User: The target is a bacterial HotDog ACOT-type domain-containing protein, possibly just one domain of it, and the binder is a 67-residue minibinder.

Target sequence: MLGFSKSNNIMKAKFPDESKTIQTDIVLPADTNSLDNLFGGELLARMDKVASIAAIKHSENVVVTASINNVSFGEPVPNGSILTIEAKVSRAFRTSMEVFIDVWKQNKTHPQKYKVNEAIYTFVAVNKEENQ

Starting binder sequence: MDDMTLQELIDALIAEGGWRQETEDGDIALFDPDGEPVLSIDTRRIADDERIRAALREELAEVRAAQ

Predicted starting complex, target first:
């Protein structure tokens, strides 16, 4: 009991690059507000999904979102924009992971990408030992 | 150890605590004395390393208290 097995260490990946996760999608009318821009809450939900995958890749465990920090307020994302969300674990210590998220937009007719925002989402890996 | 840089903290953990560092393309991985990967850092994504340094200070303090 005391001095439990080191199998409770749930950080499996060594380097941040192993967690890199990228999602690209198009903003559709159903996800926009009355000004024809992506809802802020929808953007945050998409960011959480991509970041949680990065955390799962790094820990190889189930994760829960513990906090959302350092969200920069970025440019509006119009309907029809191509939205790219890139997430990567930037710091991990034992059960805790910080995931850095970059969000970019581009006009569907132009190749230039514009930064929308960035954020740090914190995840905690869930220990699955007792019920296995 | 309040003023130690990130690298000074890592070096101390290696020298005093038996930790090991690997680096790859701007990324740092730290392993405890048992060889478990316990810290991963993307140095290109951190403009502010205060939270990392605080965590490493706690680890170093535990190493020194065990001596």
């Amino acid at each position: 009991m005391l001095g439990f097995s080191k199998s409770n260490n749930i950080m499996k990946a060594k380097f941040p690059d192993e967690s890199k996760t990228i999602q690209t999608d198009i903003v559709l009318p159903a996800d926009t507000n009355s000004l024809d821009n992506l809802f802020g809450g929808e953007l945050l939900a998409r960011m959480d999904k991509v970041a949680s995958i990065a955390a799962i890749k790094h820990s190889e465990n189930v994760v829960v979102t513990a906090s959302i920090n350092n969200v920069s307020f970025g440019e509006p994302v119009p309907n029809g924009s191509i939205l790219t969300i890139e997430a990567k674990v930037s710091r991990a210590f034992r059960t805790s992971m910080e995931v850095f998220i970059d969000v970019w937009k581009q006009n569907k007719t132009h190749p230039q990408k514009y930064k929308v925002n960035e954020a740090i989402y914190t995840f905690v890996a869930v220990n699955k030992e007792e019920n296995q | 150890m309040d003023d130690m840089t990130l690298q000074e903290l890592i070096d101390a953990l290696i020298a005093e605590g038996g930790w090991r560092q690997e680096t790859e393309d701007g990324d740092i991985a730290l392993f405890d004395p048992d060889g478990e990967p316990v810290l991963s850092i993307d140095t290109r994504r951190i403009a502010d390393d205060e939270r990392i340094r605080a965590a490493l200070r706690e680890e170093l303090a535990e190493v020194r208290a065990a001596q």

What is the site like?

Model: It spans the target's helix and loop residues around Met11 to Asp17, and a strand-and-loop region from Lys88 to Asp102, mixing charged and hydrophobic side chains. All structures and binding effects here are computational predictions, with no experiments behind them.

User: Each round mutates the parent sequence, the best design so far. What does E24D do, in the binder's first strand?

Model: The starting binder cannot be placed reliably on the target, so its Glu24 has no known partners. The mutant ranks about the same. Its placement is equally uncertain, and the parent stays.

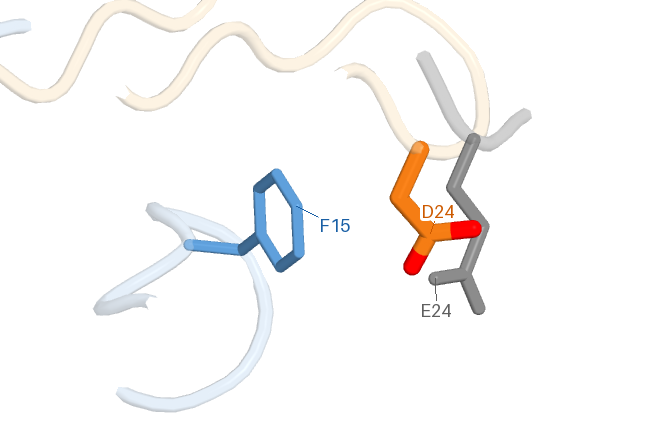
E24D near target Phe15, with the old side chain gray, the new one orange and target residues blue. Here and below, any dashes link polar atoms that lie close in one sampled model; only those that persist from model to model count as bonds in the text.

User: What about A29V with V38P, in the second and third strands?

Model: Neither original residue has dependable contacts to assess. The pair ranks worse and is dropped, with the binding mode still unresolved. Proline lacks a backbone NH and may disrupt the strand, but the two effects cannot be separated.

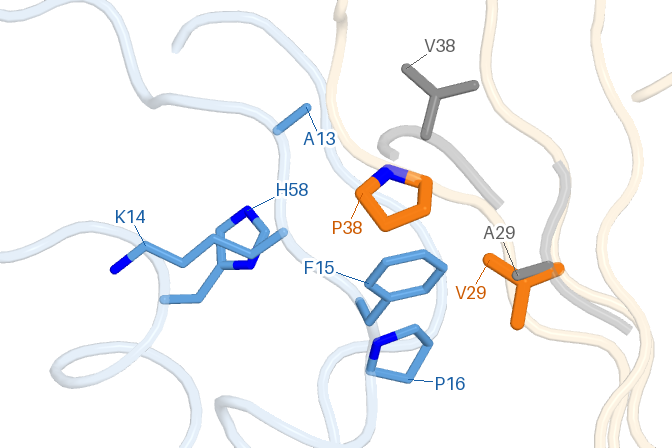
V38P and A29V near target Ala13, Lys14, Phe15, Pro16 and His58, with the old binder overlaid on the new pose.

User: And D27E, in the second strand?

Model: The partners of binder Asp27 are likewise unknown. This mutant is a better predicted binder and becomes the parent sequence. A defined pose emerges: Glu27 lies against target Phe15, Pro16 and Asp17, hydrogen-bonds to the Asp17 backbone and forms a salt bridge with target Lys88. The extra methylene probably lets the carboxylate reach both partners, despite Asp17's nearby negative charge.

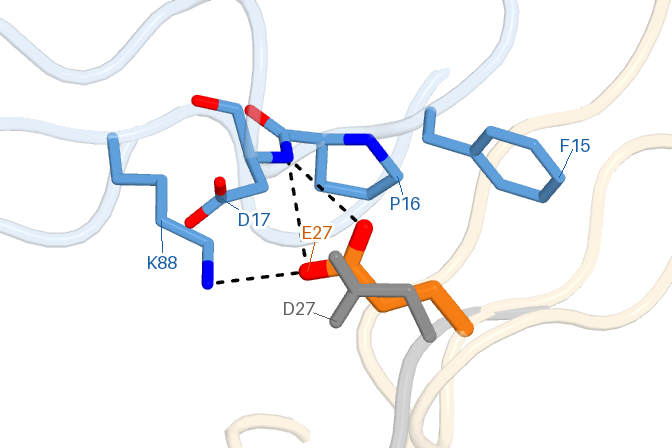
D27E with target Phe15, Pro16, Asp17 and Lys88.

User: How do D32W and R51W fare together?

Model: Binder Asp32, in a loop, grazes target Arg94. Binder Arg51, in the second helix, forms a salt bridge with target Glu98 and rests against the similarly charged Arg91. Predicted affinity falls sharply, and the pair is rejected. No reliable pose remains; either bulky tryptophan could be responsible.

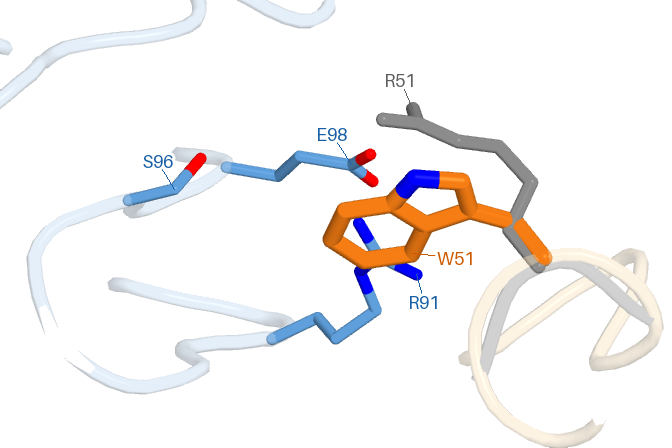
R51W near target Arg91, Ser96 and Glu98, with the variant overlaid on the earlier pose.

User: What about R51M alone?

Model: It replaces that same arginine beside target Arg91 and Glu98. The ranking hardly moves, so Arg51 stays. Met51 only brushes Arg91, and losing the salt bridge may be offset by relief from charge repulsion.

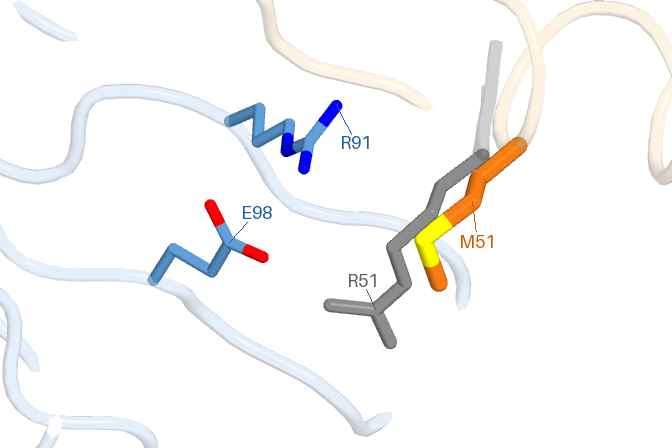
R51M with target Arg91 and Glu98.

User: What happens with F31E?

Model: Binder Phe31, in the second strand, has no consistent contact with the target. The mutation is predicted to strengthen binding and is carried forward. Glu31 only skims target Met11 and Ala13, but binder Glu22 now meets target Ala13 and Phe15, and binder Val38 meets target Phe93. The benefit may be indirect, through how the sheet settles.

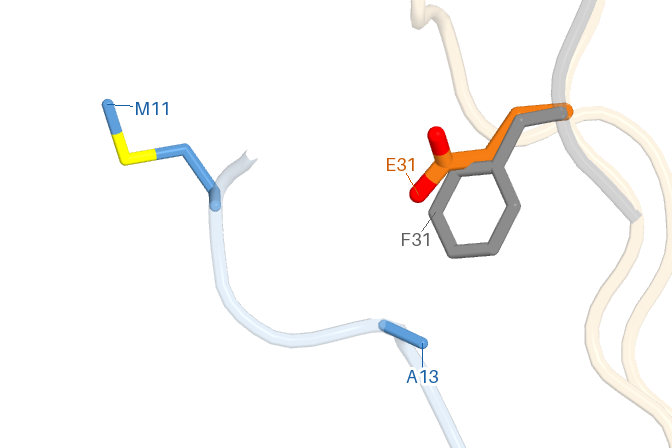
F31E near target Met11 and Ala13, with the old binder overlaid on the new pose.

User: And V38G?

Model: Binder Val38 sits against target Phe93 and Arg94 and makes a backbone-to-backbone hydrogen bond with Arg94. The mutant scores far below the parent and is discarded. Its position on the target becomes uncertain, plausibly because glycine removes the packing and loosens a strand that pairs with the target.

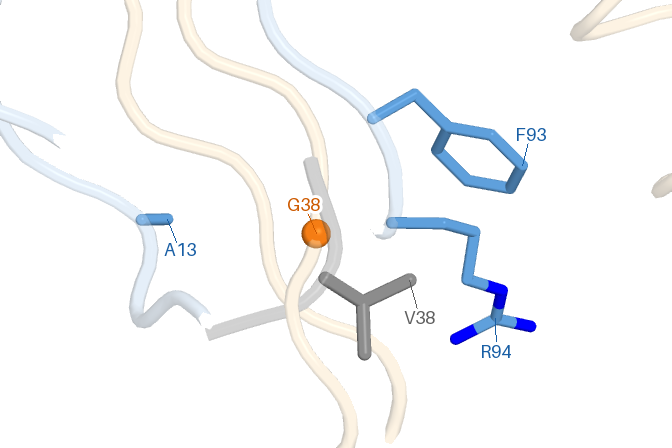
V38G with target Ala13, Phe93 and Arg94.

User: What do E24L and S40K do together?

Model: Binder Glu24 leans on target Phe15. Binder Ser40, in the third strand, touches target Pro16, hydrogen-bonds to the Lys14 backbone and pairs its own backbone with Ala92. The double mutant is a much poorer predicted binder and is not kept. It has no dependable pose. Lysine may be too long for the serine's space, though the leucine could contribute too.

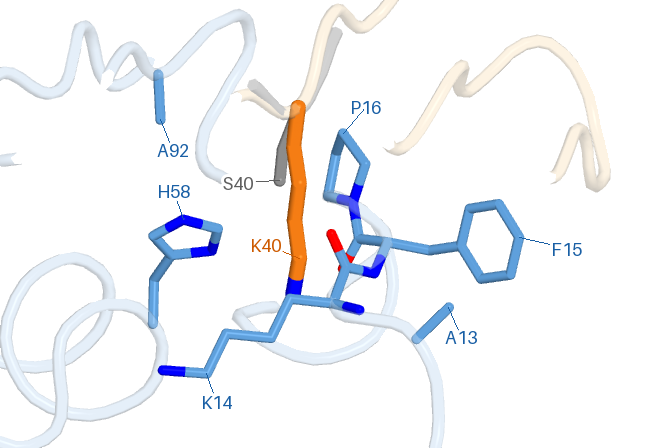
S40K among target Ala13, Lys14, Phe15, Pro16, His58 and Ala92, with the variant overlaid on the earlier pose.

User: And S40T by itself?

Model: This changes the same serine between target Lys14, Pro16 and Ala92. Predicted affinity drops steeply, so Ser40 stays. The pose is lost even though threonine keeps a hydroxyl, suggesting there is no room for an added methyl, let alone a lysine.

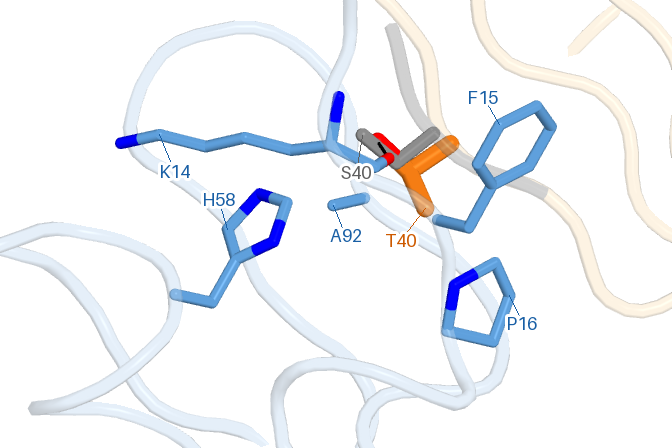
S40T among target Lys14, Phe15, Pro16, His58 and Ala92.

User: What about L39F, next door?

Model: Binder Leu39 contacts target Phe93. The mutant scores level with the parent, which is retained. Phe39 touches both Phe93 and Arg94 of the target. Binder Arg51 gains packing with target Arg91 and Phe93, and binder Ile52 with Phe93, while binder Val38 loses it. The larger ring seems to rearrange contacts without net benefit.

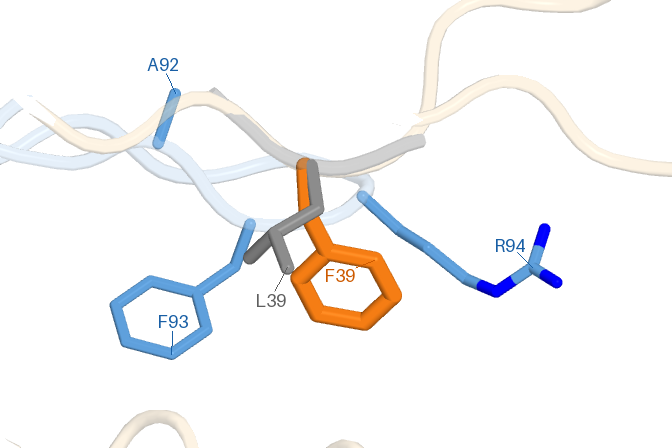
L39F with target Ala92, Phe93 and Arg94.

User: How does E27S do?

Model: In the current parent, Glu27 touches target Pro16 and Asp17, bonds to the Asp17 backbone and pairs with Lys88. Serine is predicted to weaken binding greatly and is rejected. The binder no longer docks convincingly, probably because serine is short and uncharged.

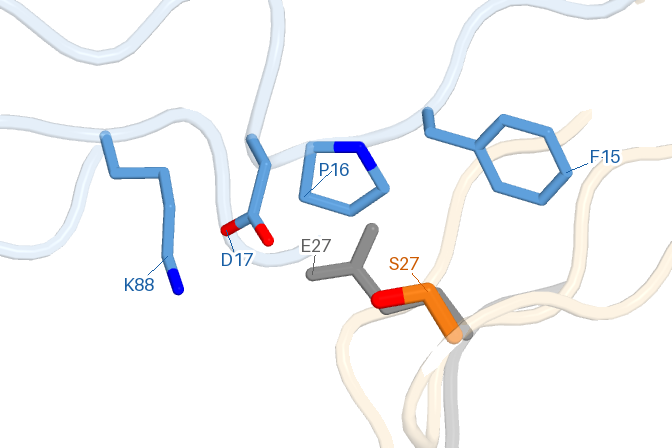
E27S with target Phe15, Pro16, Asp17 and Lys88.

User: And I28V?

Model: Binder Ile28 makes only glancing contact with target Phe15 and Pro16. Predicted affinity is essentially unchanged, and the parent stands. Val28 makes the same light contacts, so the missing methyl seems to matter little.

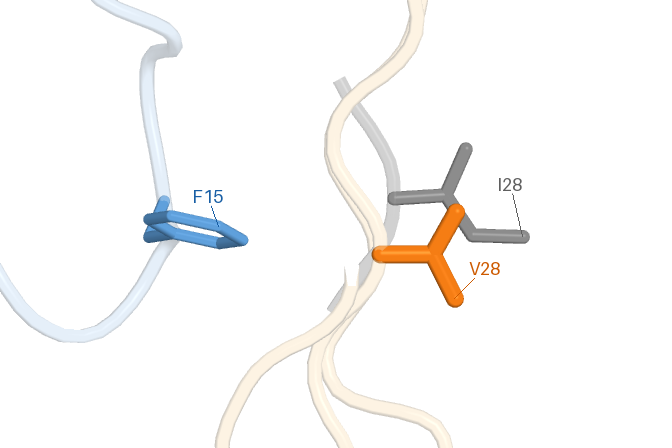
I28V beside target Phe15.

User: What does a charge reversal, E27K, do?

Model: It replaces the binder glutamate that links target Lys88 and the Asp17 backbone. The mutant ranks far worse and is dropped. No clear pose survives. Lysine might complement Asp17's side chain, but it probably repels Lys88 and cannot accept a backbone hydrogen bond.

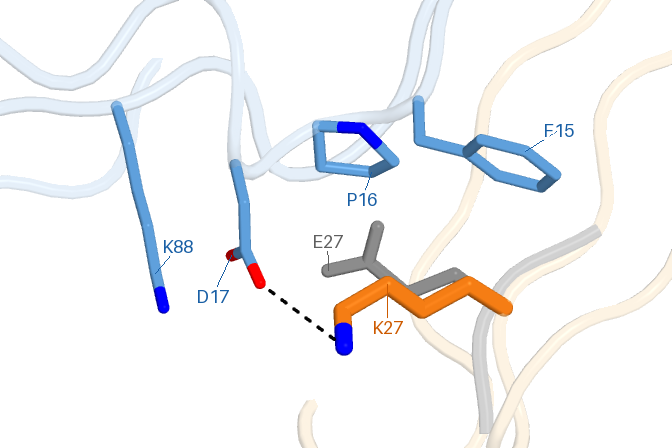
E27K with target Phe15, Pro16, Asp17 and Lys88.

User: And E27V?

Model: Besides its polar bonds, that glutamate lies against target Pro16. Valine scores well below it and is not adopted. The placement again becomes unreliable, suggesting that hydrophobic contact cannot replace the carboxylate.

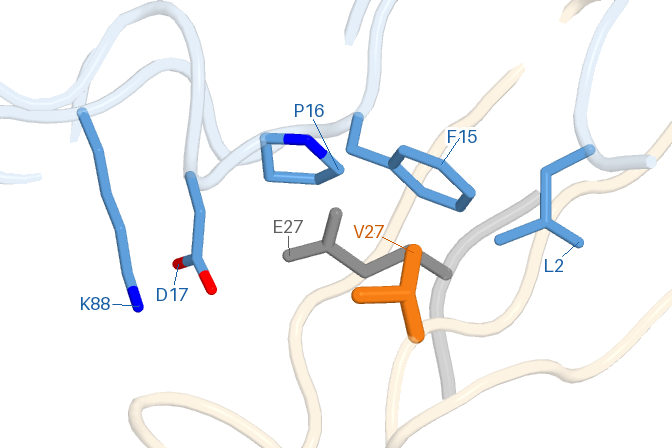
E27V with target Leu2, Phe15, Pro16, Asp17 and Lys88.

User: What about I41V, in the third strand?

Model: Binder Ile41 rests against target Arg91. Predicted affinity rises, and Val41 joins the parent sequence. It keeps the Arg91 contact, while binder Asp42 loses its packing against target Ser90. These contacts do not explain the gain.

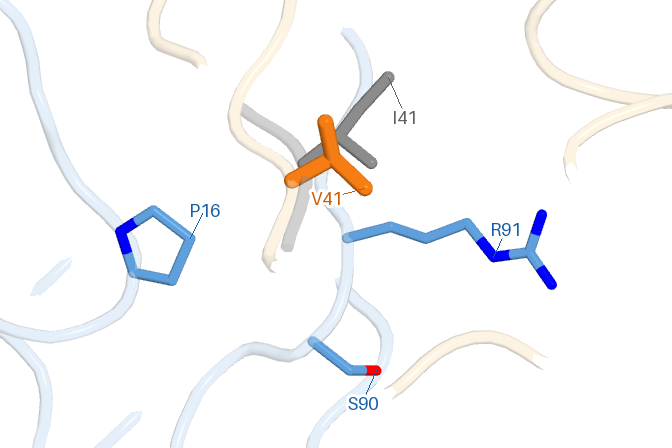
I41V with target Pro16, Ser90 and Arg91.

User: How does E27A fare in this parent?

Model: Binder Glu27 still bridges target Lys88 and the Asp17 backbone. Alanine makes a far poorer predicted binder, so glutamate stays. Here a pose persists, with Ala27 against target Phe15 and Pro16, but both polar bonds are gone, which likely drives the decline. Binder Ser40 and Val41 also lose packing with target Pro16 and Arg91, respectively, and a new salt bridge from binder Asp32 to target Arg94 does not compensate.

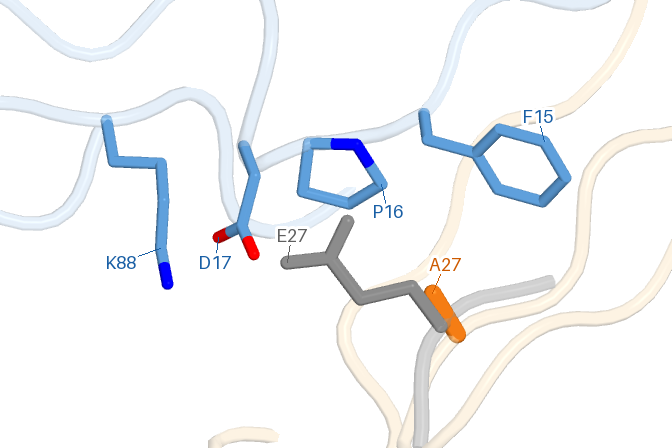
E27A with target Phe15, Pro16, Asp17 and Lys88.

User: And E27I?

Model: The same glutamate, beside target Pro16, Asp17 and Lys88, gives way to a branched hydrocarbon. This ranks much worse and is set aside, with no trustworthy pose. Taken with the original aspartate, the variants suggest that the position needs both negative charge and reach.

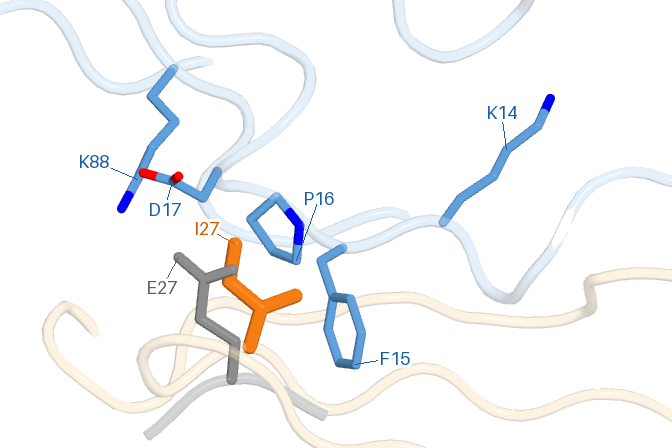
E27I near target Lys14, Phe15, Pro16, Asp17 and Lys88, with the variant overlaid on the earlier pose.

User: What do T23N and I52T do together?

Model: Binder Thr23, in the first strand, grazes target Phe15, and binder Ile52, in the second helix, lies against target Arg91. The pair scores above the parent, and both are kept. Asn23 still only grazes Phe15, while Thr52 hydrogen-bonds to Arg91. Binder Asp49 and Asp32 gain salt bridges with target Arg91 and Arg94, respectively, and binder Leu39 gains contact with target Phe93. Binder Val38 and Glu59 lose contact with Phe93, and binder Asp48 loses a backbone hydrogen bond to Arg91. More polar surroundings may suit Arg91, but neither mutation can be credited alone.

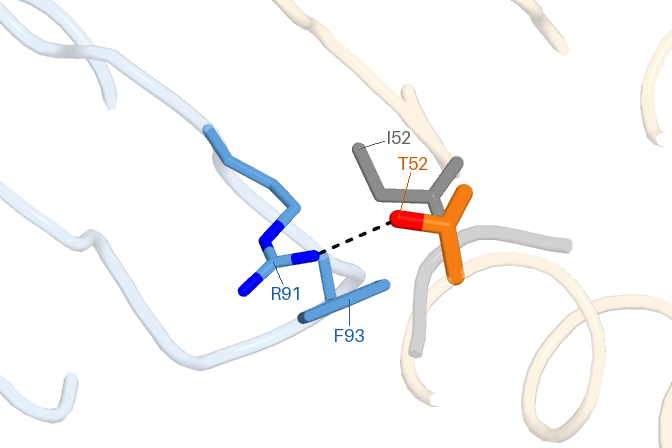
I52T with target Arg91 and Phe93.

User: And Q21E?

Model: Binder Gln21, in the first strand, has no lasting target contact. The mutant ranks about even with the parent, so Gln21 stays. Glu21 finds no partner either, which probably explains the indifference.

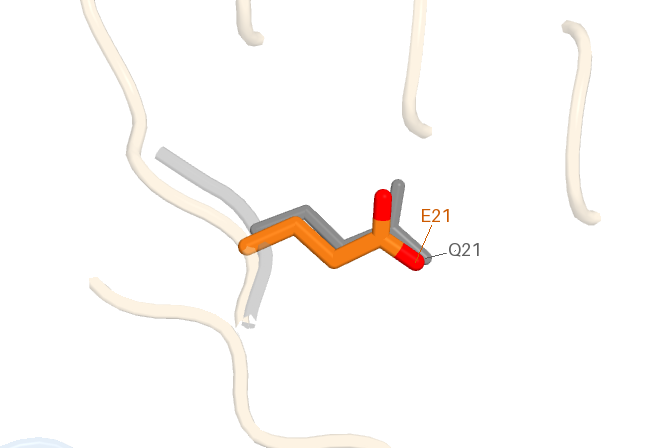
Q21E, with no target residue close enough to draw.

User: Which design comes out best overall?

Model: The one carrying T23N, D27E, F31E, I41V and I52T. It ranks far better than the start, and its interface is predicted with confidence.

Final binder sequence: MDDMTLQELIDALIAEGGWRQENEDGEIALEDPDGEPVLSVDTRRIADDERTRAALREELAEVRAAQ

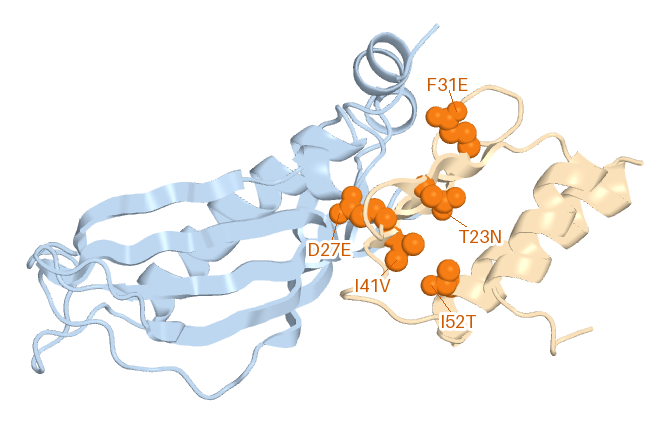
The whole final complex, with the target pale blue, the binder pale orange and side chains that differ from the start as orange spheres.

User: So what does this target want from a binder?

Model: The predictions favor a binder strand paired with the target's, through backbone hydrogen bonds from binder Ser40 to target Ala92 and binder Asp42 to target Ser90. The clearest side-chain preferences are glutamate at binder position 27, reaching target Lys88 and the Asp17 backbone, and a small serine at 40, bonding to the target's Lys14 backbone. Along that strand, they favor valine at 38, leucine or phenylalanine at 39 against target Phe93, and valine over isoleucine at 41.

Around this core, binder acids meet the target's basic residues: Asp42 with Lys88, Asp49 with Arg91, and Asp32 and Glu59 with Arg94. Binder Thr52 also bonds to target Arg91, binder Arg45 pairs with target Asp102, and binder Glu22, Glu24 and Ala29 cover target Phe15, though most of these positions are not tested individually. Glutamate is preferred to phenylalanine at binder position 31, while 21, 28 and 51 tolerate the single substitutions tried.

The predictions argue against shorter, hydrophobic or positive residues at binder position 27, extra bulk at 40, glycine and possibly proline at 38, and tryptophans at 32 and 51 together.